Client: The target is [ribosomal protein bS18]-alanine N-acetyltransferase from Kingella.

Its sequence is: MIQIRELLPEETAQLAQLEAKNHPSPWSEAHFKAACTSSHDTVWLLQVHQEWAAWMVWQHVCGEIELHLITTAAEHRRQGLAGRLLQALEKAACTLNAQRILLEVRASNTAAQQLYHKHGFVQIATRKNYYGGTEDAWIMEKLC

The starting minibinder is: VTDREWREYMIRRIIEVAQHFLEQQEYGNARRYLARHRDLIDEVATNPEYREEMLEILRELGLI

This is the structural model for those sequences.
């Protein structure tokens, strides 16, 4: 059974440990705590039964949504879980009347780019050397 | 959208969002938002159209 819920503030250390194992530039516990305490940020946890399988951080501010983090645990990849989180975000964007969803993705991350394309995102710009001063980001948007 | 058009939009958004957070006294949120866009901060701070707004934001945050 797949369930999506908000992360509880006391769960940030556990999520940060999983994030560190599953993301090349992981968010820290402090980053997750800041997001959990901000009225503009949402941290979603996707559970497969009781297992923490994927998570997303997004922000709604000044009429737009920014997708800040989406991670799927390695043992749960290729099961459409990131897509489930994106579908939930699209529904939230509609409910919030957001003008669009914006994100950055590494130019080398073709799997994520393909996932975003499947969900109606399009590349609108390139942000040179955004990642560590050495790798470009694609800026992608989905209009709502 | 060209890269130039996106950068111009993003400059205005950075200022708008940071000012929004400052009006609510959410200084941590403002700092984190600016940190996310560090690659553009020098461009915003040196752009004659936006320079004073950005400098005021940075002063209020204690970053200058």

Consultant: All structures and binding effects here are computed predictions, untested by experiment.

Client: Were the binder to carry D3->R/R36->K/D39->E, how would it fare against the starting baseline?

Consultant: Likely far worse, with no reliable bound structure. In the baseline, binder D3 hydrogen-bonds to the target's T126 backbone, and D39 pairs with target R127. Binder R36 hydrogen-bonds to target H68 and forms a salt bridge with E104. Lysine and glutamate keep the charges but alter reach, which may matter alongside the charge reversal at position 3.

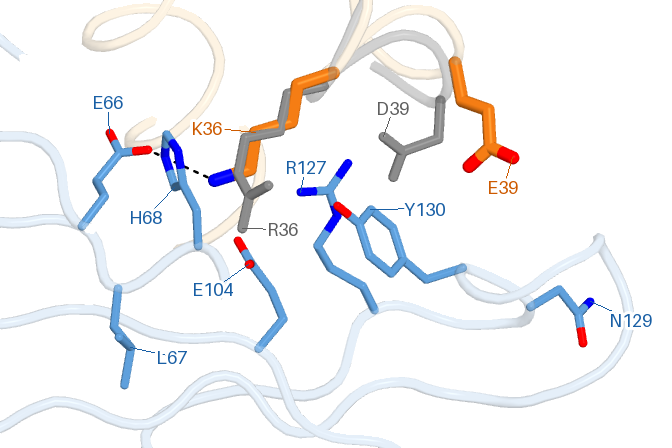
R36->K/D39->E, with old side chains in gray, new ones in orange, and target residues including H68, E104 and R127 in blue. These views use one predicted model apiece and draw its polar contacts as dashes; some don't hold up in repeat predictions, and the text doesn't count them.

Client: Is the R13->S/E16->D/V17->A/R32->Q variant a stronger binder than the baseline?

Consultant: No, it is predicted to be much weaker, and its placement is uncertain. Binder R13 forms salt bridges with target E64 and E66, which serine cannot do. The other changes shorten side chains resting on target V61, C62 and A34, so packing may suffer too.

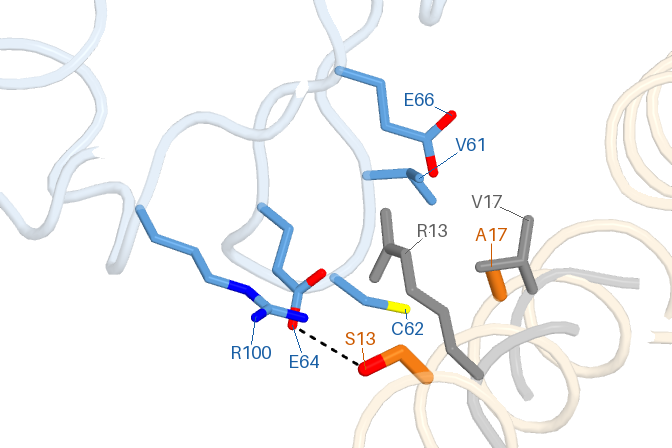
R13->S/V17->A beside target V61, C62, E64 and E66.

Client: Which way does E16->D/F21->W/E26->K shift affinity?

Consultant: Sharply downward, the predictions say. The shorter D16 hardly reaches target C62. Tryptophan keeps F21's contact with target H40 but loses V61, and K26 gives up the hydrogen bond to H40. Hydrogen bonds to target T126, R100 and S38 also disappear, suggesting a wider disturbance.

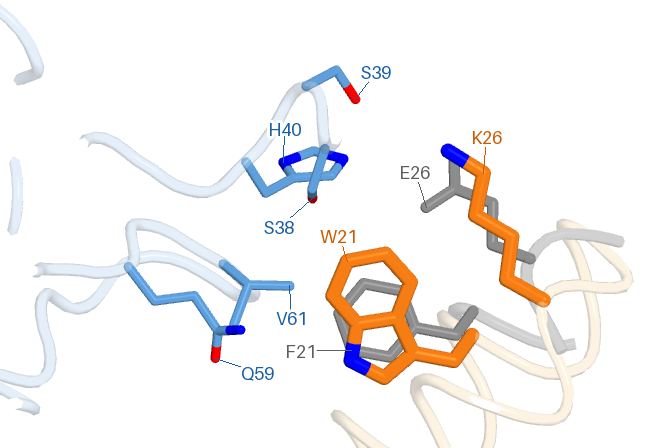
F21->W/E26->K near target S39, H40 and V61.

Client: How would a binder carrying R32->Q/Y33->R/R36->M/D39->R fare?

Consultant: Likely far worse than the baseline, and no convincing complex emerges. Binder Y33 normally hydrogen-bonds to target E66. Methionine cannot reproduce R36's salt bridge to target E104, and R39 brings a positive charge where aspartate pairs with target R127. Any of these could contribute.

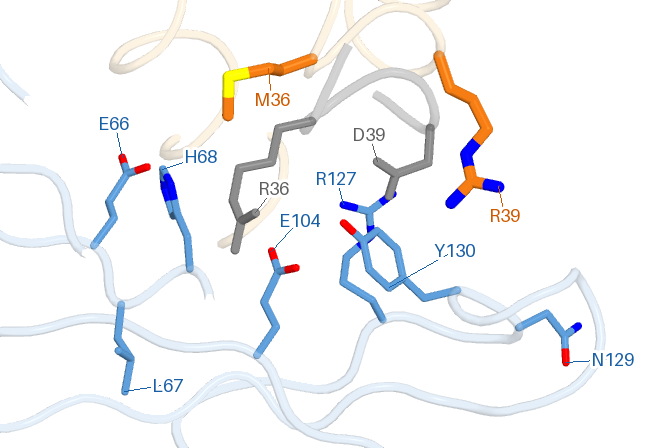
R36->M/D39->R with target H68, E104, R127 and Y130.

Client: Does Y9->R/E26->I/R36->G make a stronger binder?

Consultant: No, expect a much weaker one, without a dependable binding position. Binder Y9 hydrogen-bonds to target E64 and R100 in the baseline, and E26 to target H40. Isoleucine has no polar group to offer, and glycine removes the side chain that reaches target H68 and E104, perhaps also loosening the second helix.

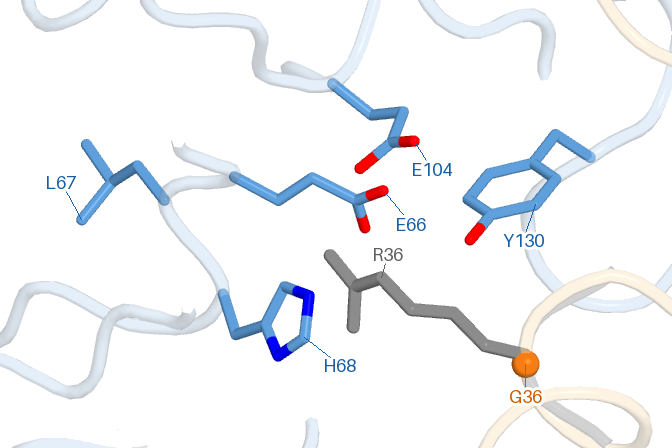
R36->G, overlaid on the baseline's pose, near target H68, E104 and Y130.

Client: Predict how D3->S/R13->S/Q24->W/Y33->A shifts affinity.

Consultant: It likely drops steeply, and the bound arrangement is unresolved. Binder R13 and Y33 both engage target E66, so two small replacements may leave that acid short of partners. Binder Q24 only grazes target H40, and the effects at positions 3 and 24 cannot be separated out.

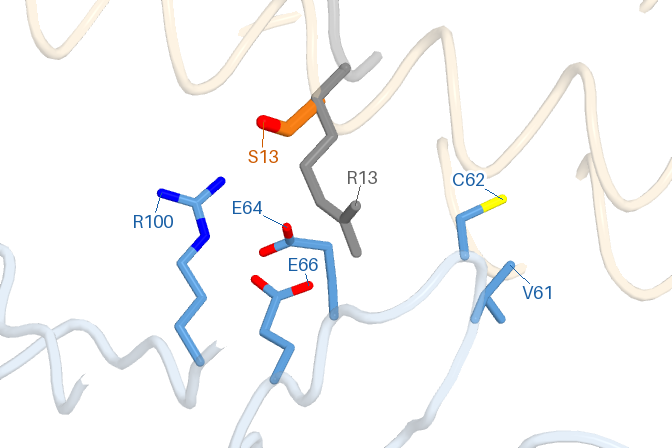
R13->S beside target V61, E64 and E66.

Client: Were the binder to carry V17->M/F21->Y/D39->Q, how would it compare?

Consultant: Likely far worse, with no trustworthy fit. Binder V17 and F21 both lie against target V61, where a longer chain or an added hydroxyl may be hard to accommodate. Neutral Q39 also cannot form the salt bridge with target R127.

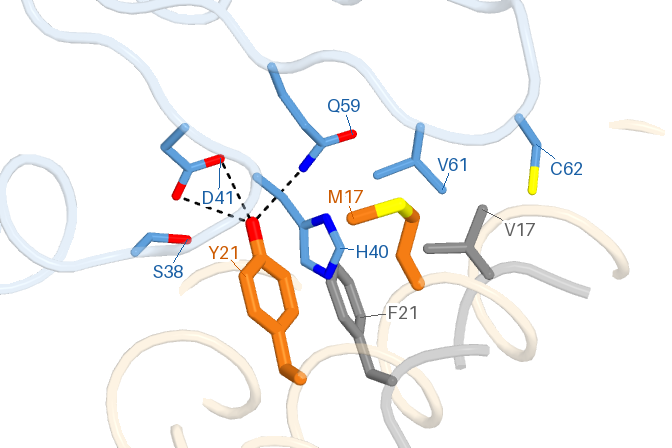
V17->M/F21->Y near target H40, V61 and C62.

Client: Is D3->S/R13->Q/E26->R/Y33->W stronger than the baseline?

Consultant: No, it is predicted to be far weaker, with contacts too uncertain to read. Glutamine lacks the charge that binder R13 offers target E64 and E66, and tryptophan lacks Y33's hydroxyl. Arginine at 26 also reverses the charge next to target H40.

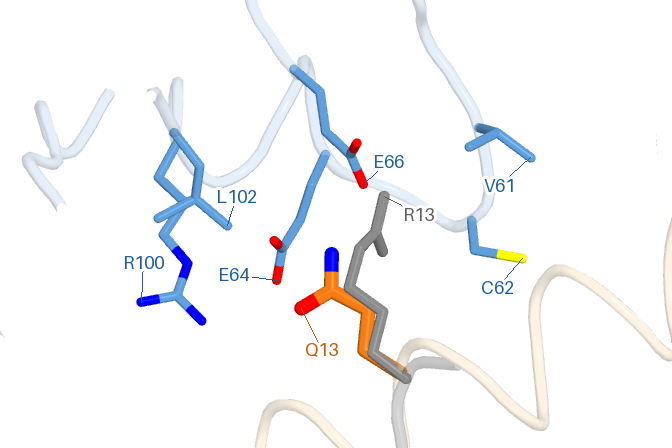
R13->Q, superimposed on the baseline's pose, with target V61, E64 and E66.

Client: In which direction does R13->E/R32->Q/L40->I move affinity?

Consultant: Likely far downward, with no settled docking position. E13 would face target E64 and E66, so repulsion is a plausible cause. The other changes may disturb packing against target A34 and R127.

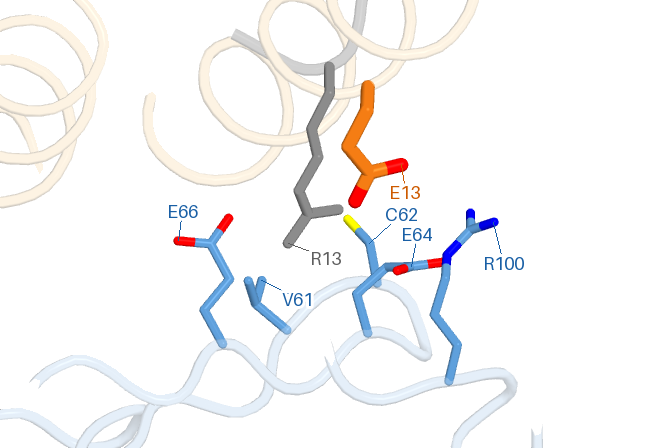
R13->E with target C62, E64 and E66.

Client: How would the binder fare with R4->E/N29->D/R36->W?

Consultant: Likely better, and this variant becomes the baseline. W36 gives up the salt bridge to target E104, but rests against W27 and H68 and adds a hydrogen bond to Y130. These aromatic neighbors may suit its broad ring. Binder D29 keeps the hydrogen bond to target S38, while position 4 has no lasting contact either way. Elsewhere, binder H37 gains a bond to target E66, and L40 leaves target R127. No single change can take the credit.

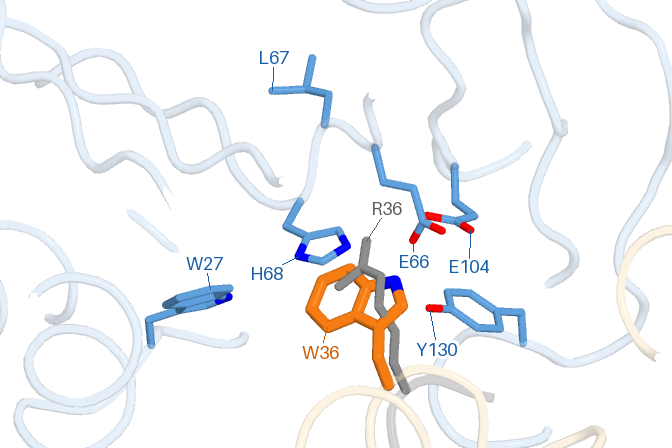
R36->W among target W27, H68, E104 and Y130.

Client: Is V1->M/I11->K/W36->R stronger than that new baseline?

Consultant: Yes, it is predicted to be stronger, and all three changes carry forward. The longer M1 settles against target I124, which valine only brushes. R36 recovers its bonds to target H68 and E104, and K11 makes no steady contact. Binder E26 gains a hydrogen bond to target S39, while H37 loses its bond to target E66. With accompanying changes, this does not show that arginine beats tryptophan.

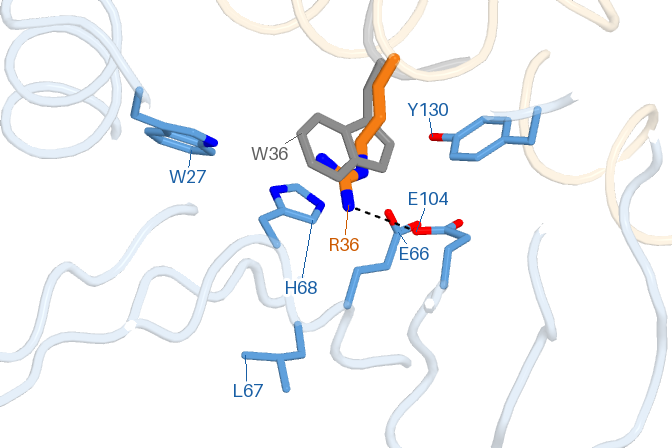
W36->R among target W27, H68, E104 and Y130.

Client: Which way does E5->A/W6->Y/Q24->R/T46->N shift affinity?

Consultant: Neither way; it is likely about unchanged, so the baseline stays. Y6 trades contact with target I124 for a hydrogen bond to R127, and binder R24 reaches target H40. Binder positions 5 and 46 remain without stable contacts. Binder H20 and L40 gain packing, but the extra contacts bring no clear benefit.

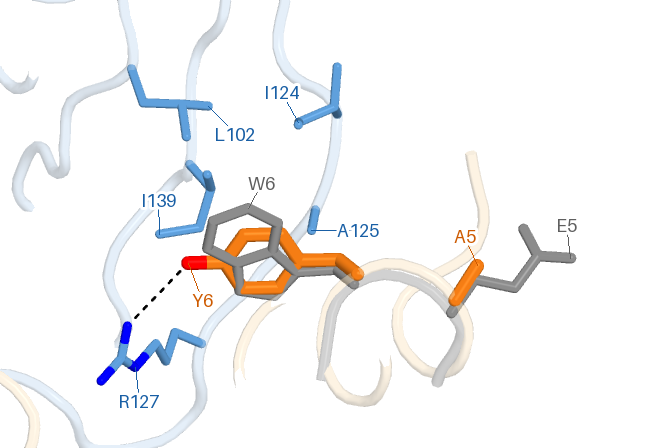
E5->A/W6->Y with target I124, A125, R127 and I139.

Client: Were the binder to carry D3->S/W6->Y/Q24->R/R36->W, how would it fare?

Consultant: Likely better, making this the new baseline. Y6 keeps the nonpolar patch of target I124, A125 and I139 while hydrogen-bonding to R127. W36 lies against target W27, H68 and E104 and hydrogen-bonds to E104 and Y130. Both sites seem to suit a ring bearing a polar group.

Binder S3 loses the bond to the target's T126 backbone, and R24 only skims target S39 and H40. Binder M1 gains contact with target R100 and a bond from its backbone to E141, while the binder's Y9 loses target R100 and R13 loses its salt bridge to target E64. The gain belongs to the combination.

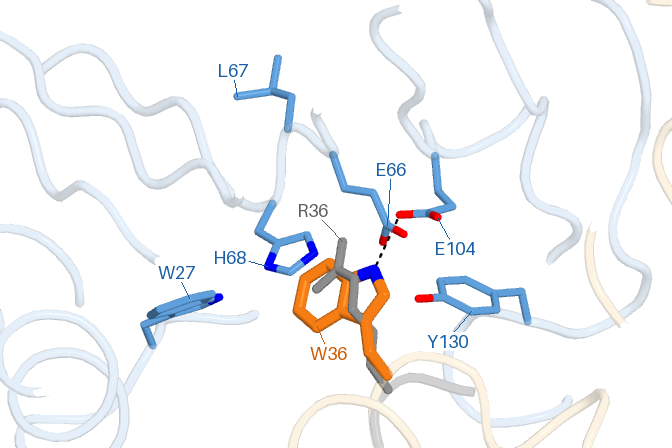
R36->W with target W27, H68, E104 and Y130.

Client: Is Y9->M/H20->Y/Y33->F a stronger binder?

Consultant: No, it is predicted to be about equivalent, and the baseline stays. M9 and F33 lose the tyrosines' hydrogen bonds to target E64 and E66, and binder M1 loses target R100 and E141. The larger Y20 adds target H40 to its contacts with V61 and C62. That packing may compensate, or the lost bonds may contribute little.

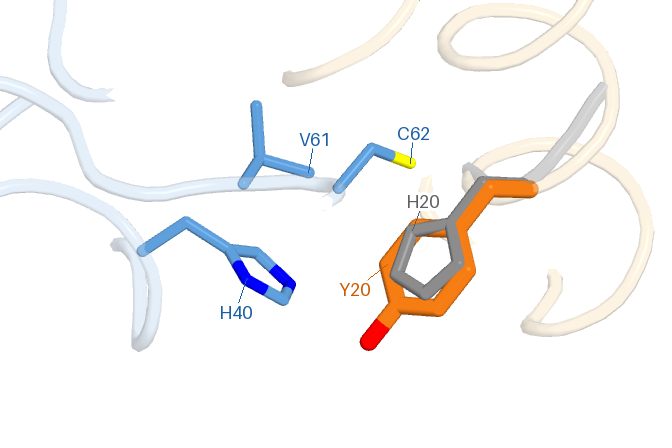
H20->Y beside target H40, V61 and C62.

Client: Predict the shift in affinity for Y6->W/Y9->D/F21->K/D29->Q.

Consultant: It likely falls a long way. D9 forms a salt bridge with target R100 but sits near the like-charged E64. K21 loses phenylalanine's packing against target H40 and V61. Binder W6 and Q29 still touch target R127 and S38, respectively, but without hydrogen bonds. These costs seem to outweigh gains elsewhere, including binder R13's restored bridge to target E64.

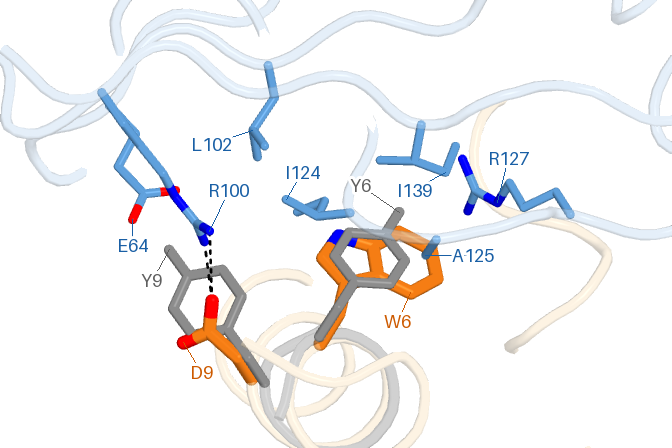
Y6->W/Y9->D near target E64, R100, I124 and R127.

Client: How would M1->V/R24->Q/W36->R fare against the baseline?

Consultant: Likely worse, so it is not kept. V1 loses methionine's contacts with target R100, I124 and E141, and Q24 has no steady partner. R36 restores the salt bridge to target E104 but loses W27. The same W36->R change appears in an improved variant that gains M1, so losing methionine is a reasonable suspect, though it is not isolated.

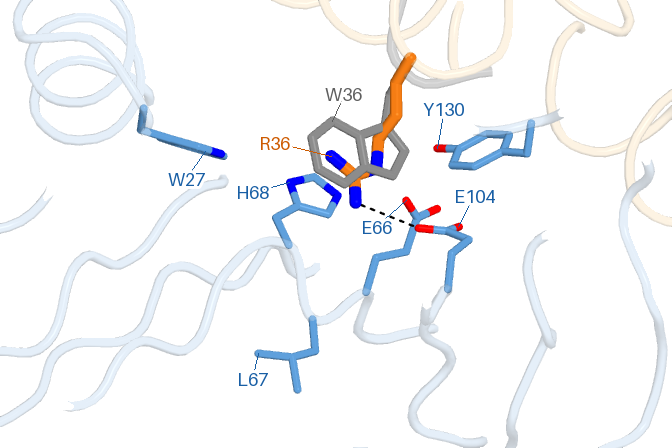
W36->R with target W27, H68, E104 and Y130.

Client: Is Y6->M/R13->K/V17->E/R32->I stronger than the baseline?

Consultant: No, it is expected to be far weaker, with no credible bound arrangement. Methionine lacks Y6's ring and hydroxyl. Lysine may not reproduce R13's hydrogen bonds to the target backbone at V61 and C62, and E17 brings charge to that same nonpolar spot. Isoleucine cannot keep R32's salt bridge with target D41.

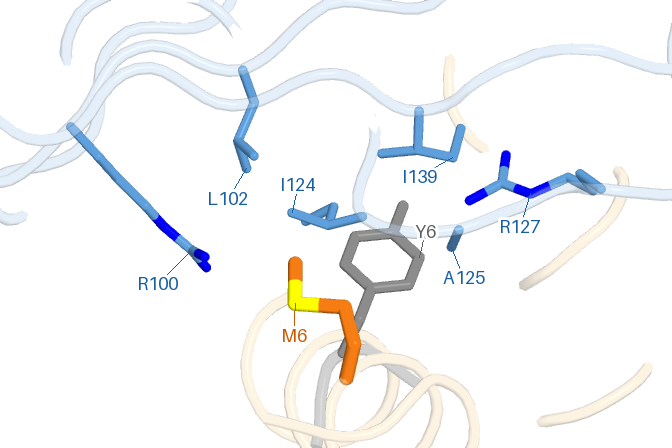
Y6->M near target I124, A125, R127 and I139.

Client: Which design is best overall?

Consultant: The one carrying V1->M/D3->S/R4->E/W6->Y/I11->K/Q24->R/N29->D/R36->W. It is predicted to bind far better than the start, with a confidently modeled interface.

Its sequence is: MTSEEYREYMKRRIIEVAQHFLERQEYGDARRYLAWHRDLIDEVATNPEYREEMLEILRELGLI

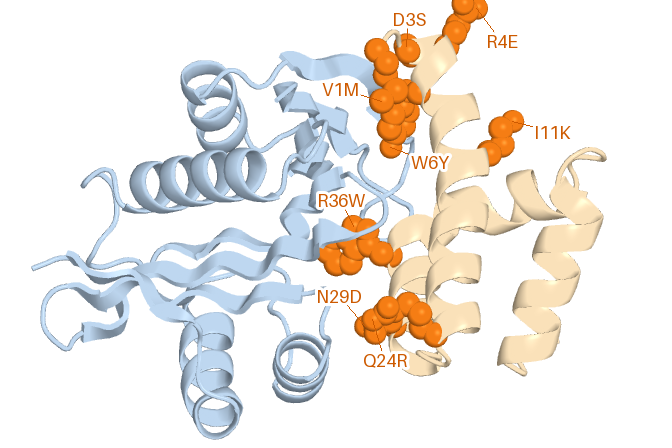
The whole final complex, with the target in pale blue, the binder in pale orange and side chains that differ from the start as orange spheres.

Client: What does this target want from a binder?

Consultant: Because the changes come in groups, each preference is an inference. At the binder's tip and along its first helix, the predictions favor methionine at 1 and an aromatic ring at 6 against the patch around target I124. They favor arginine at 13 facing target E64 and E66, and nonpolar V17 and F21 against target V61.

In the loop and second helix, they favor hydrogen-bond acceptors at 26 and 29 for target H40 and S38, arginine at 32 near target D41, and aspartate at 39 for target R127. Position 36 accepts tryptophan for aromatic packing or arginine for pairing with target E104. The tyrosines at 9 and 33 appear replaceable by methionine and phenylalanine, at least alongside Y20.

The predictions argue against acids at binder positions 9, 13 and 17, and against lysine, methionine or glycine at 36. Every variant replacing binder R13, V17, F21, E26, R32 or D39 fares far worse, even where the replacement is chemically similar, so the predictions favor keeping those residues.